User: What is this target, and where does the antibody Fv sit on it?

Target: VKISVVTKRERSKVPYIVRQCVEEVEKRGIEEVGIYRISGVATDIQALKAVFDANNKDILLMLSDMDINAIAGTLKLYFRELPEPLLTDRLYPAFMEGIALSDPAAKENCMMHLLRSLPDPNLITFLFLLEHLKRVAEKEPVNKMSLHNLATVFGPTLLRPSEVESKAHLTSAADIWSHDVMAQVQVLLYYLQHPPISF

Starting Fv: VH: EVQLVQSGGGLVKPGGSLRLSCAASGFTFSDYYMNWVRQAPGKGLEWVSDISYSGDYTYYADSVKGRFTISRDNAKNSLYLQMNSLRAEDTAVYYCAREDYYGSYYDAFDIWGQGTMVTVSS VL: DIQMTQSPSSVSASIGDRVTITCRASQSISSYLNWYQQKPGKAPKLLIYAASSLQSGVPSRFSGSGSGTYFTLTISSLQAEDFAVYFCQQSYSTPYTFGGGTKVDIK

Backbone model:
Amino acid sequence: VKISVVTKRERSKVPYIVRQCVEEVEKRGIEEVGIYRISGVATDIQALKAVFDANNKDILLMLSDMDINAIAGTLKLYFRELPEPLLTDRLYPAFMEGIALSDPAAKENCMMHLLRSLPDPNLITFLFLLEHLKRVAEKEPVNKMSLHNLATVFGPTLLRPSEVESKAHLTSAADIWSHDVMAQVQVLLYYLQHPPISF
Amino acid sequence: EVQLVQSGGGLVKPGGSLRLSCAASGFTFSDYYMNWVRQAPGKGLEWVSDISYSGDYTYYADSVKGRFTISRDNAKNSLYLQMNSLRAEDTAVYYCAREDYYGSYYDAFDIWGQGTMVTVSS
Amino acid sequence: DIQMTQSPSSVSASIGDRVTITCRASQSISSYLNWYQQKPGKAPKLLIYAASSLQSGVPSRFSGSGSGTYFTLTISSLQAEDFAVYFCQQSYSTPYTFGGGTKVDIK
Repeated sequence: VKISVVTKRERSKVPYIVRQCVEEVEKRGIEEVGIYRISGVATDIQALKAVFDANNKDILLMLSDMDINAIAGTLKLYFRELPEPLLTDRLYPAFMEGIALSDPAAKENCMMHLLRSLPDPNLITFLFLLEHLKRVAEKEPVNKMSLHNLATVFGPTLLRPSEVESKAHLTSAADIWSHDVMAQVQVLLYYLQHPPISF
Repeated sequence: EVQLVQSGGGLVKPGGSLRLSCAASGFTFSDYYMNWVRQAPGKGLEWVSDISYSGDYTYYADSVKGRFTISRDNAKNSLYLQMNSLRAEDTAVYYCAREDYYGSYYDAFDIWGQGTMVTVSS
Repeated sequence: DIQMTQSPSSVSASIGDRVTITCRASQSISSYLNWYQQKPGKAPKLLIYAASSLQSGVPSRFSGSGSGTYFTLTISSLQAEDFAVYFCQQSYSTPYTFGGGTKVDIK
């Protein structure tokens, strides 16, 4: 389900699953070594995702009892399974061009313009996630997660080419991952290092 | 100085229309969601409507849905509330308010206009 | 819609007193709770956002706490300028809703 449909249905600016997973990680995962990098148990992740998808009354009880790495995994799964990536597939070529710019002022102008080009639900959810990831990285001495580590985890998850573009570009799975993955990481890393001041 | 300056209130009969305006200065207007909040005389605060950065997404309290239209003109740094089919219960001071993102994105109203009185009475 | 129940509706207190105002939500709103101060004839002023974060320029005698469904605003040492009405407000989902207000009168 598209993020804009979810936020309209929920009458909120950020999807409930995103808000709840982030809140739980803030409460008891901020000092977890390897948070977001360590995989939670796959069946727990799928079970929690299913409970969110069904809007089950047991969500809060499940959250309080569940391993924090499974909650982090559920958040990652949510973004990975969006029918369109958070940063949209339409803007994917523009993000790839923008991050490749060599002039720092031109790059900043382009990258900030790209954020303003997102649909508002996508933008506000991305800013919510970005602020959370910054807070995680502030605790790196304890949790061992740098800005670069978080960008590696979330970059390819949030920014993907369209199905048509992937098909046209694909020669092998390994080639696609090595060509685009570094750039996807760099896009998210850029925003983590150069956060928007006003939005 | 960051400020919101309101205009457009007044006295109107039931079934009438008014348009409220809110002019922003001192900040990049297009970077903020904007809101209308009202307060009936001697009563508490009631959220009325908000509008997204681009103006493409709008939300309304049930009590005004279908009768009020929020809009913005980012080129003019201005927020509007078109109020149609006004009723006695719409009588209130109307405030525009900026939503702030103190890095938390919890939708607090950090800058308010001075308020504009709307009186709906026969 | 999320109902916000605020108590007490009024309080009379002396300068220097500790004043505590409570706000309850009809469902969990996480930390999406803001506090405002309103003086007669004026627009509301943001005091606390995200349940416990102090807005810039607000005196440190104001503090907020809570999460989920139960929240408090505390004025640790009441001053003459704190005579006002105080409102909580949830920003968890639209319609954003306010508590009924608490009038603080100086004895």

Expert: It is bovine active breakpoint cluster region-related protein (ABR), or a portion of it. The site spans Arg11 to Glu23, Arg116 to Arg135, and the tail ending at Phe199. Structures and binding changes alike are computed, with no measurement behind them. HC and LC mark the antibody's heavy and light chains, unmarked residues are the target's, and each chain is numbered sequentially.

User: True or false: compared with the start, HC p.Asp50Tyr changes binding very little.

Expert: False; predicted binding deteriorates. HC Asp50, in CDR-H2, forms a salt bridge with Lys13. The tyrosine cannot be placed reliably, so the cause is uncertain. The start remains the running best.

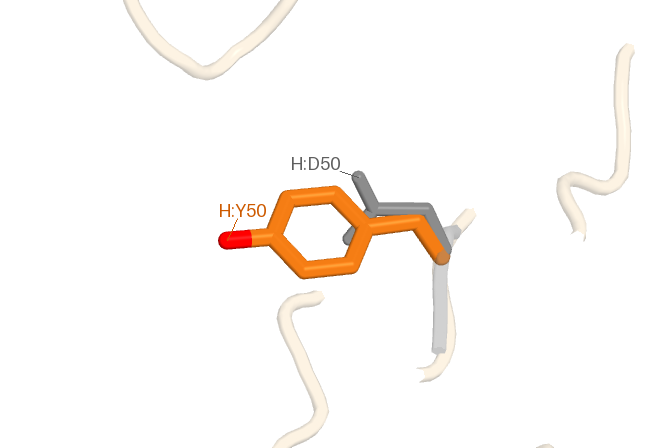
HC p.Asp50Tyr, overlaid with the old side chain gray and the new orange; target residues, otherwise blue, are too distant to appear. Here and below, any dashes link polar atoms that lie close in one sampled model; the text counts only contacts that most of the models share.

User: Is HC p.Tyr101Ser with LC p.Ser91Tyr an improvement or a regression?

Expert: Neither; it is predicted to perform on par, and is not kept. HC Tyr101, in CDR-H3, rests against Ile124, while LC Ser91, in CDR-L3, has no stable partner. Neither replacement has a dependable modelled position.

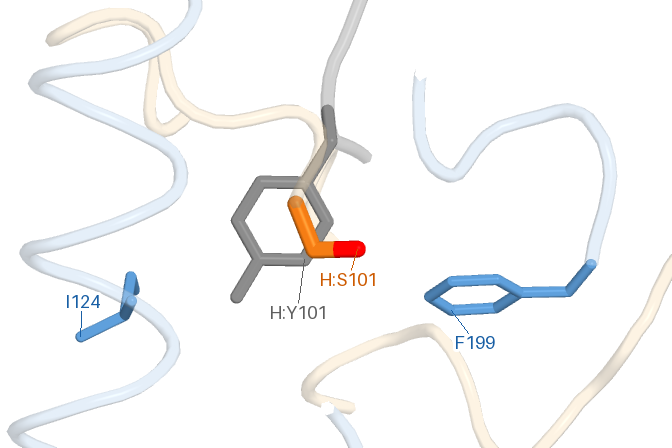
HC p.Tyr101Ser, with target Ile124 and Phe199.

User: True or false: HC p.Ser104Gly with LC p.Ser91Tyr makes a weaker binder.

Expert: True, it is predicted to weaken, and both changes are dropped. HC Ser104, in CDR-H3, only grazes Phe128, and LC Ser91 holds nothing steadily. The new residues' placement is uncertain, leaving the loss unexplained.

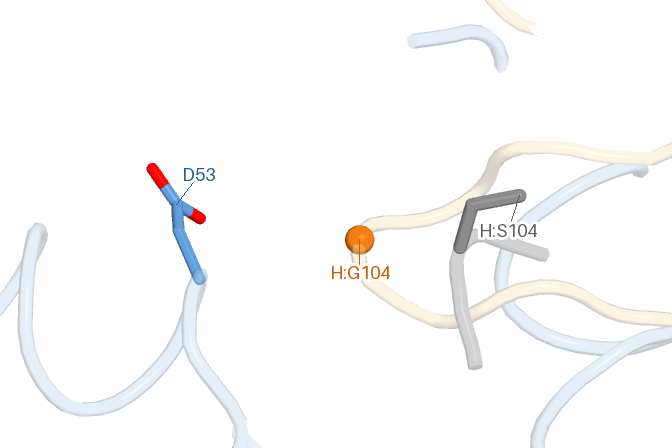
HC p.Ser104Gly, old binder overlaid on the new pose, with target Asp53.

User: Say we engineer in HC p.Tyr102Pro. Gain, loss, or no real change?

Expert: A predicted gain, making this mutant the running best. HC Tyr102 has no lasting contact, and the proline just brushes Leu127. HC Lys65 also nears the like-charged Arg11. These contacts hardly explain the gain; proline may stiffen CDR-H3 in a useful shape.

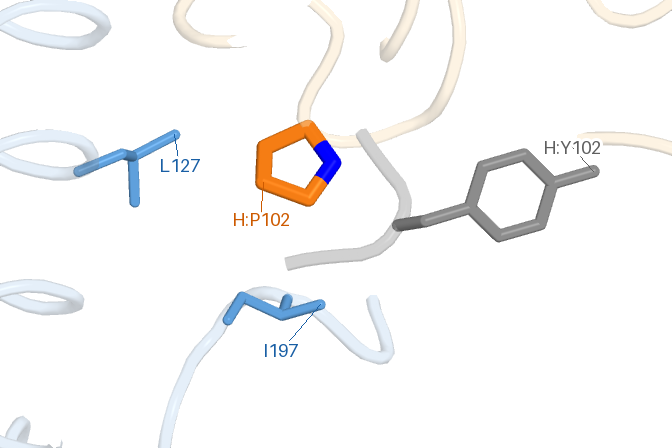
HC p.Tyr102Pro, old binder overlaid on the new pose, with target Leu127 and Ile197.

User: If the binder carries HC p.Thr28Trp, does binding get stronger?

Expert: No, it is expected to weaken, so threonine stays. This CDR-H1 position trades a glancing contact with Arg116 for equally faint ones with Ser198 and Phe199. CDR-H3 gains some contacts, but HC Tyr53 leaves Ile124 and HC Tyr105 leaves Phe128. The bulky ring may disturb neighbouring packing.

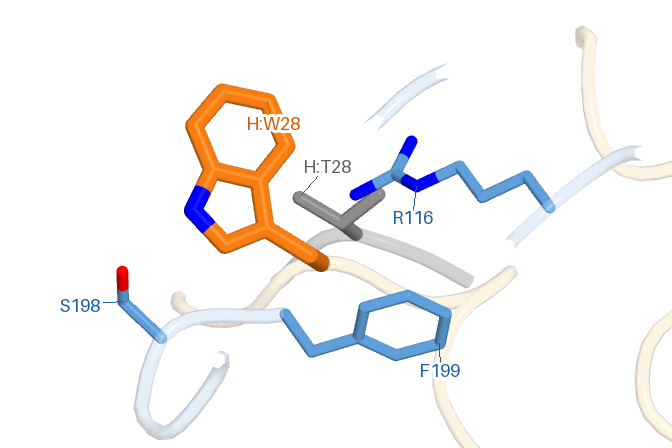
HC p.Thr28Trp, with target Arg116, Ser198 and Phe199.

User: Assess whether HC p.Asp31Asn with HC p.Tyr59Asp is likely to gain or lose affinity.

Expert: Likely neither; predicted affinity holds, and the running best stands. In CDR-H1, HC Asn31 reduces the Arg116 salt bridge to a hydrogen bond and gives up Phe199. In CDR-H2, HC Asp59 swaps packing against Lys8 for a salt bridge to Arg11, which LC Asp1 loses. These trades may cancel.

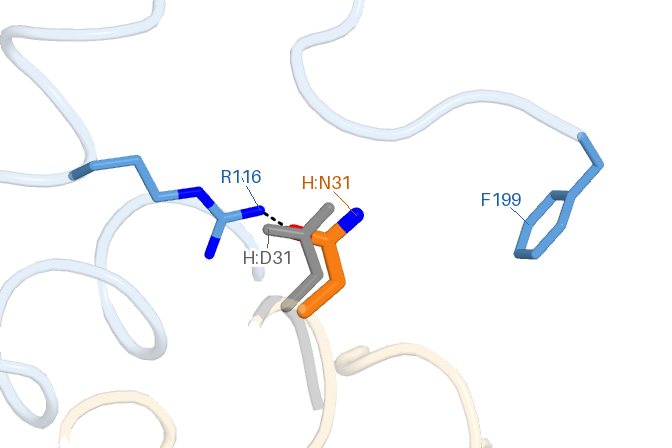
HC p.Asp31Asn, with target Arg116 and Phe199.

User: True or false: on the present running best, HC p.Asp50Tyr changes binding very little.

Expert: False, though narrowly: computed binding improves slightly, and the change is kept. Tyrosine lies against Lys13 in place of the salt bridge. HC Ser30 gains a backbone hydrogen bond to Arg116, HC Lys65 leaves Arg11, and HC Asp31 loses Phe199. An aromatic ring can suit lysine's long hydrocarbon stem, but this change fares worse without HC Pro102, so context appears to matter.

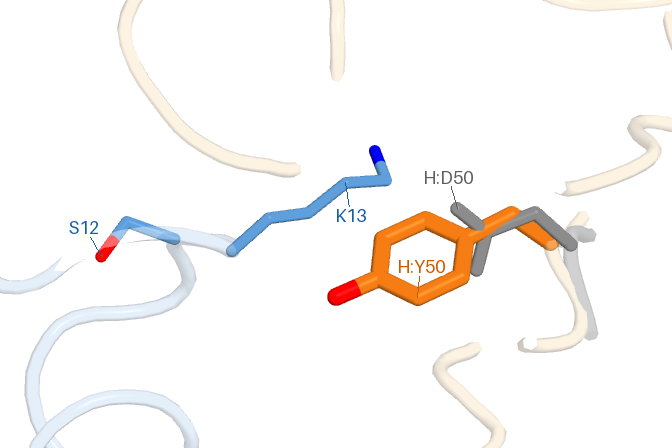
HC p.Asp50Tyr, with target Ser12 and Lys13.

User: Is HC p.Pro102Leu with HC p.Gly103Ser an improvement or a regression?

Expert: A large predicted regression, so it is discarded. HC Pro102 sits against Ile197, while HC Gly103 skims Leu127, Phe128 and Glu131. Neither replacement settles into a reliable position. Losing proline's rigidity may hurt, but this mutant cannot separate the changes.

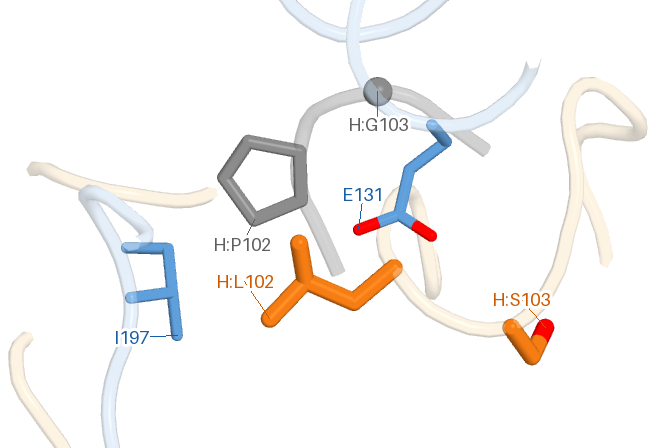
HC p.Pro102Leu and p.Gly103Ser, old binder overlaid on the new pose, with target Glu131 and Ile197.

User: True or false: HC p.Ser104Gly alone makes a weaker binder.

Expert: False; modelled binding barely shifts, and serine stays. HC Ser104 has no steady partner here, while glycine lightly touches Phe128, Glu131, Arg135 and Phe199. HC Tyr101 gains hydrogen bonds to the target backbone, perhaps offset by lost contacts with Arg116, Ile124 and Ile197.

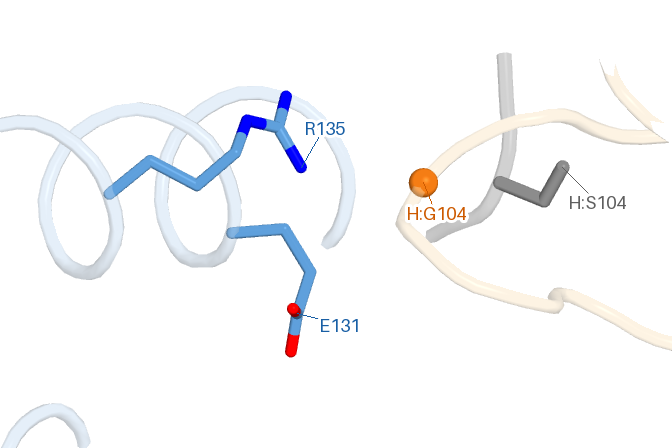
HC p.Ser104Gly, with target Glu131 and Arg135.

User: Say we introduce HC p.Asp31Ser and HC p.Gly103Ser. Gain, loss, or no real change?

Expert: A computed gain, and both changes carry forward. HC Ser31 gives up the Arg116 salt bridge to nestle against Phe199 and hydrogen-bond to its backbone. HC Ser103 packs against Glu131, which glycine only skims. HC Thr28 engages Ser198 and HC Tyr53 reaches Phe199, though HC Pro102 loses Ile197. A closer fit to the tail may help, but neither change can take sole credit.

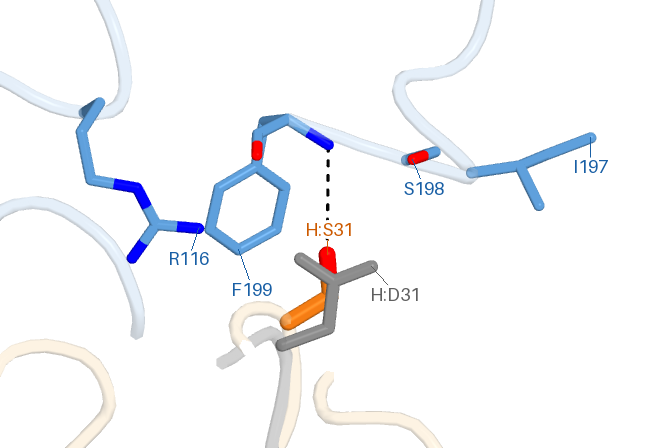
HC p.Asp31Ser, with target Arg116, Ile197, Ser198 and Phe199.

User: If the binder carries HC p.Tyr57Phe, does binding get stronger?

Expert: No, predicted binding weakens, so tyrosine stays. This CDR-H2 ring still lies against Asp120 and Pro121, and adds Ser4. Those contacts don't explain why the hydroxyl matters. Elsewhere, HC Asp107 loses its salt bridge to Lys13 as CDR-H3 contacts rearrange, which may contribute.

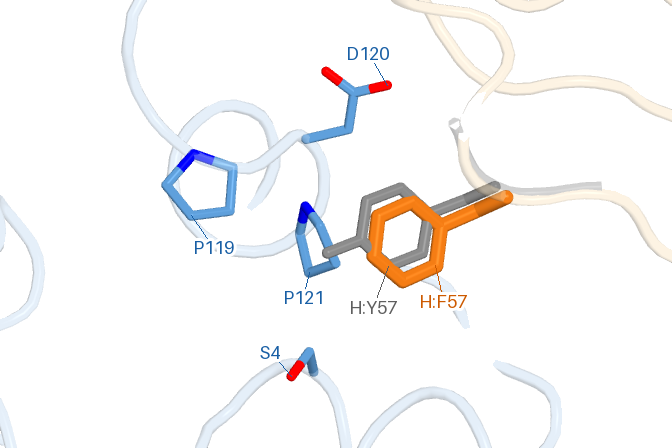
HC p.Tyr57Phe, with target Ser4, Pro119, Asp120 and Pro121.

User: Assess whether HC p.Ser54Arg with HC p.Asp107Glu is likely to gain or lose affinity.

Expert: It is predicted to lose a great deal, and is dropped. HC Ser54, in CDR-H2, hydrogen-bonds to Asp120 through both backbone and side chain; arginine instead reaches the backbone of Arg116 and Leu118. HC Glu107, in CDR-H3, preserves the packing and salt bridge with Lys13, so suspicion falls on the arginine.

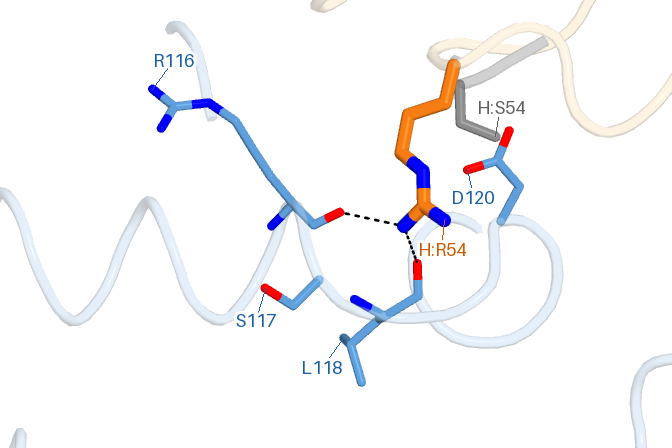
HC p.Ser54Arg, with target Arg116, Ser117, Leu118 and Asp120.

User: True or false: HC p.Tyr59Asp with HC p.Tyr101Thr changes binding very little.

Expert: True, as modelled, and neither is kept. HC Tyr59 has no stable contact here; aspartate pairs with Arg11, again as LC Asp1 lets go. HC Thr101 loses tyrosine's hydrogen bond to the Pro196 backbone and finds no substitute. Exchanging one Arg11 partner for another seems to add little.

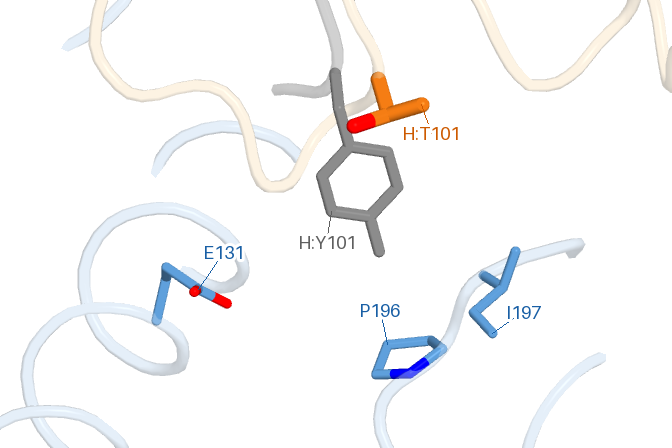
HC p.Tyr101Thr, with target Glu131, Pro196 and Ile197.

User: Is HC p.Ser54Arg alone an improvement or a regression?

Expert: A large predicted regression, so serine stays. Arginine again reaches the Arg116 and Leu118 backbone. Its own backbone still bonds to Asp120, but serine's side-chain bond is gone. Asp120 apparently prefers a small, well-placed hydroxyl to a long side chain, even one of opposite charge.

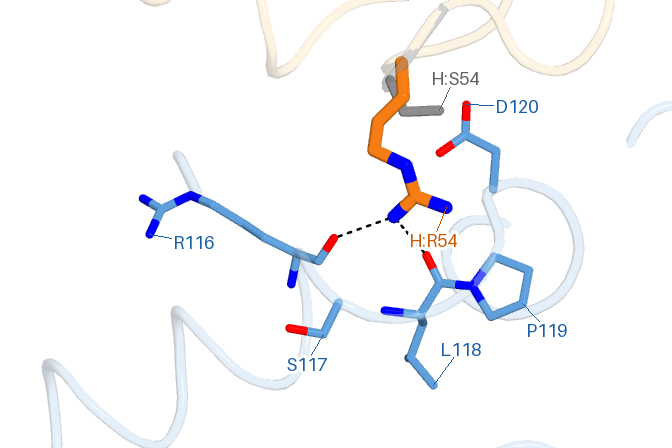
HC p.Ser54Arg, with target Arg116 through Asp120.

User: Which design comes out best overall?

Expert: The one carrying HC p.Tyr102Pro, p.Asp50Tyr, p.Asp31Ser and p.Gly103Ser, which is predicted to bind far better than the start.

Its sequence: VH: EVQLVQSGGGLVKPGGSLRLSCAASGFTFSSYYMNWVRQAPGKGLEWVSYISYSGDYTYYADSVKGRFTISRDNAKNSLYLQMNSLRAEDTAVYYCAREDYPSSYYDAFDIWGQGTMVTVSS VL: DIQMTQSPSSVSASIGDRVTITCRASQSISSYLNWYQQKPGKAPKLLIYAASSLQSGVPSRFSGSGSGTYFTLTISSLQAEDFAVYFCQQSYSTPYTFGGGTKVDIK

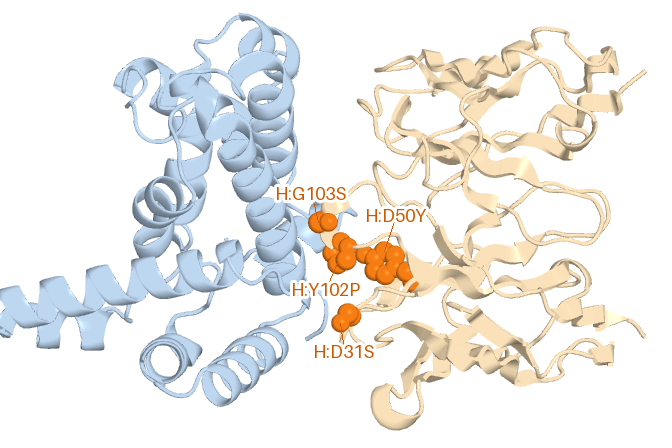
The final complex, target pale blue and binder pale orange, with changed side chains as orange spheres.

User: What does this target want from a binder?

Expert: The predictions favor small hydroxyls at HC Ser52 and HC Ser54 to hold Asp120, flanked by the rings of HC Tyr53 and HC Tyr57. Lys13 suits a mix of acids, HC Glu99 and HC Asp107, and aromatics, HC Tyr33, HC Tyr50 and LC Tyr96. They also favor a rigid HC Pro102 by Leu127 and, taken together, small polar HC Ser31 and HC Ser103 by Phe199 and Glu131. LC Asp1, LC Thr94, LC Tyr92, LC Tyr32 and LC Ser30 cover Arg11, Tyr16, Arg19 and Glu23, though no mutant tests them.

The predictions argue against arginine at HC 54, tryptophan at HC 28, phenylalanine at HC 57 and, probably, leucine at HC 102. A new salt bridge that merely displaces another offers no evident benefit.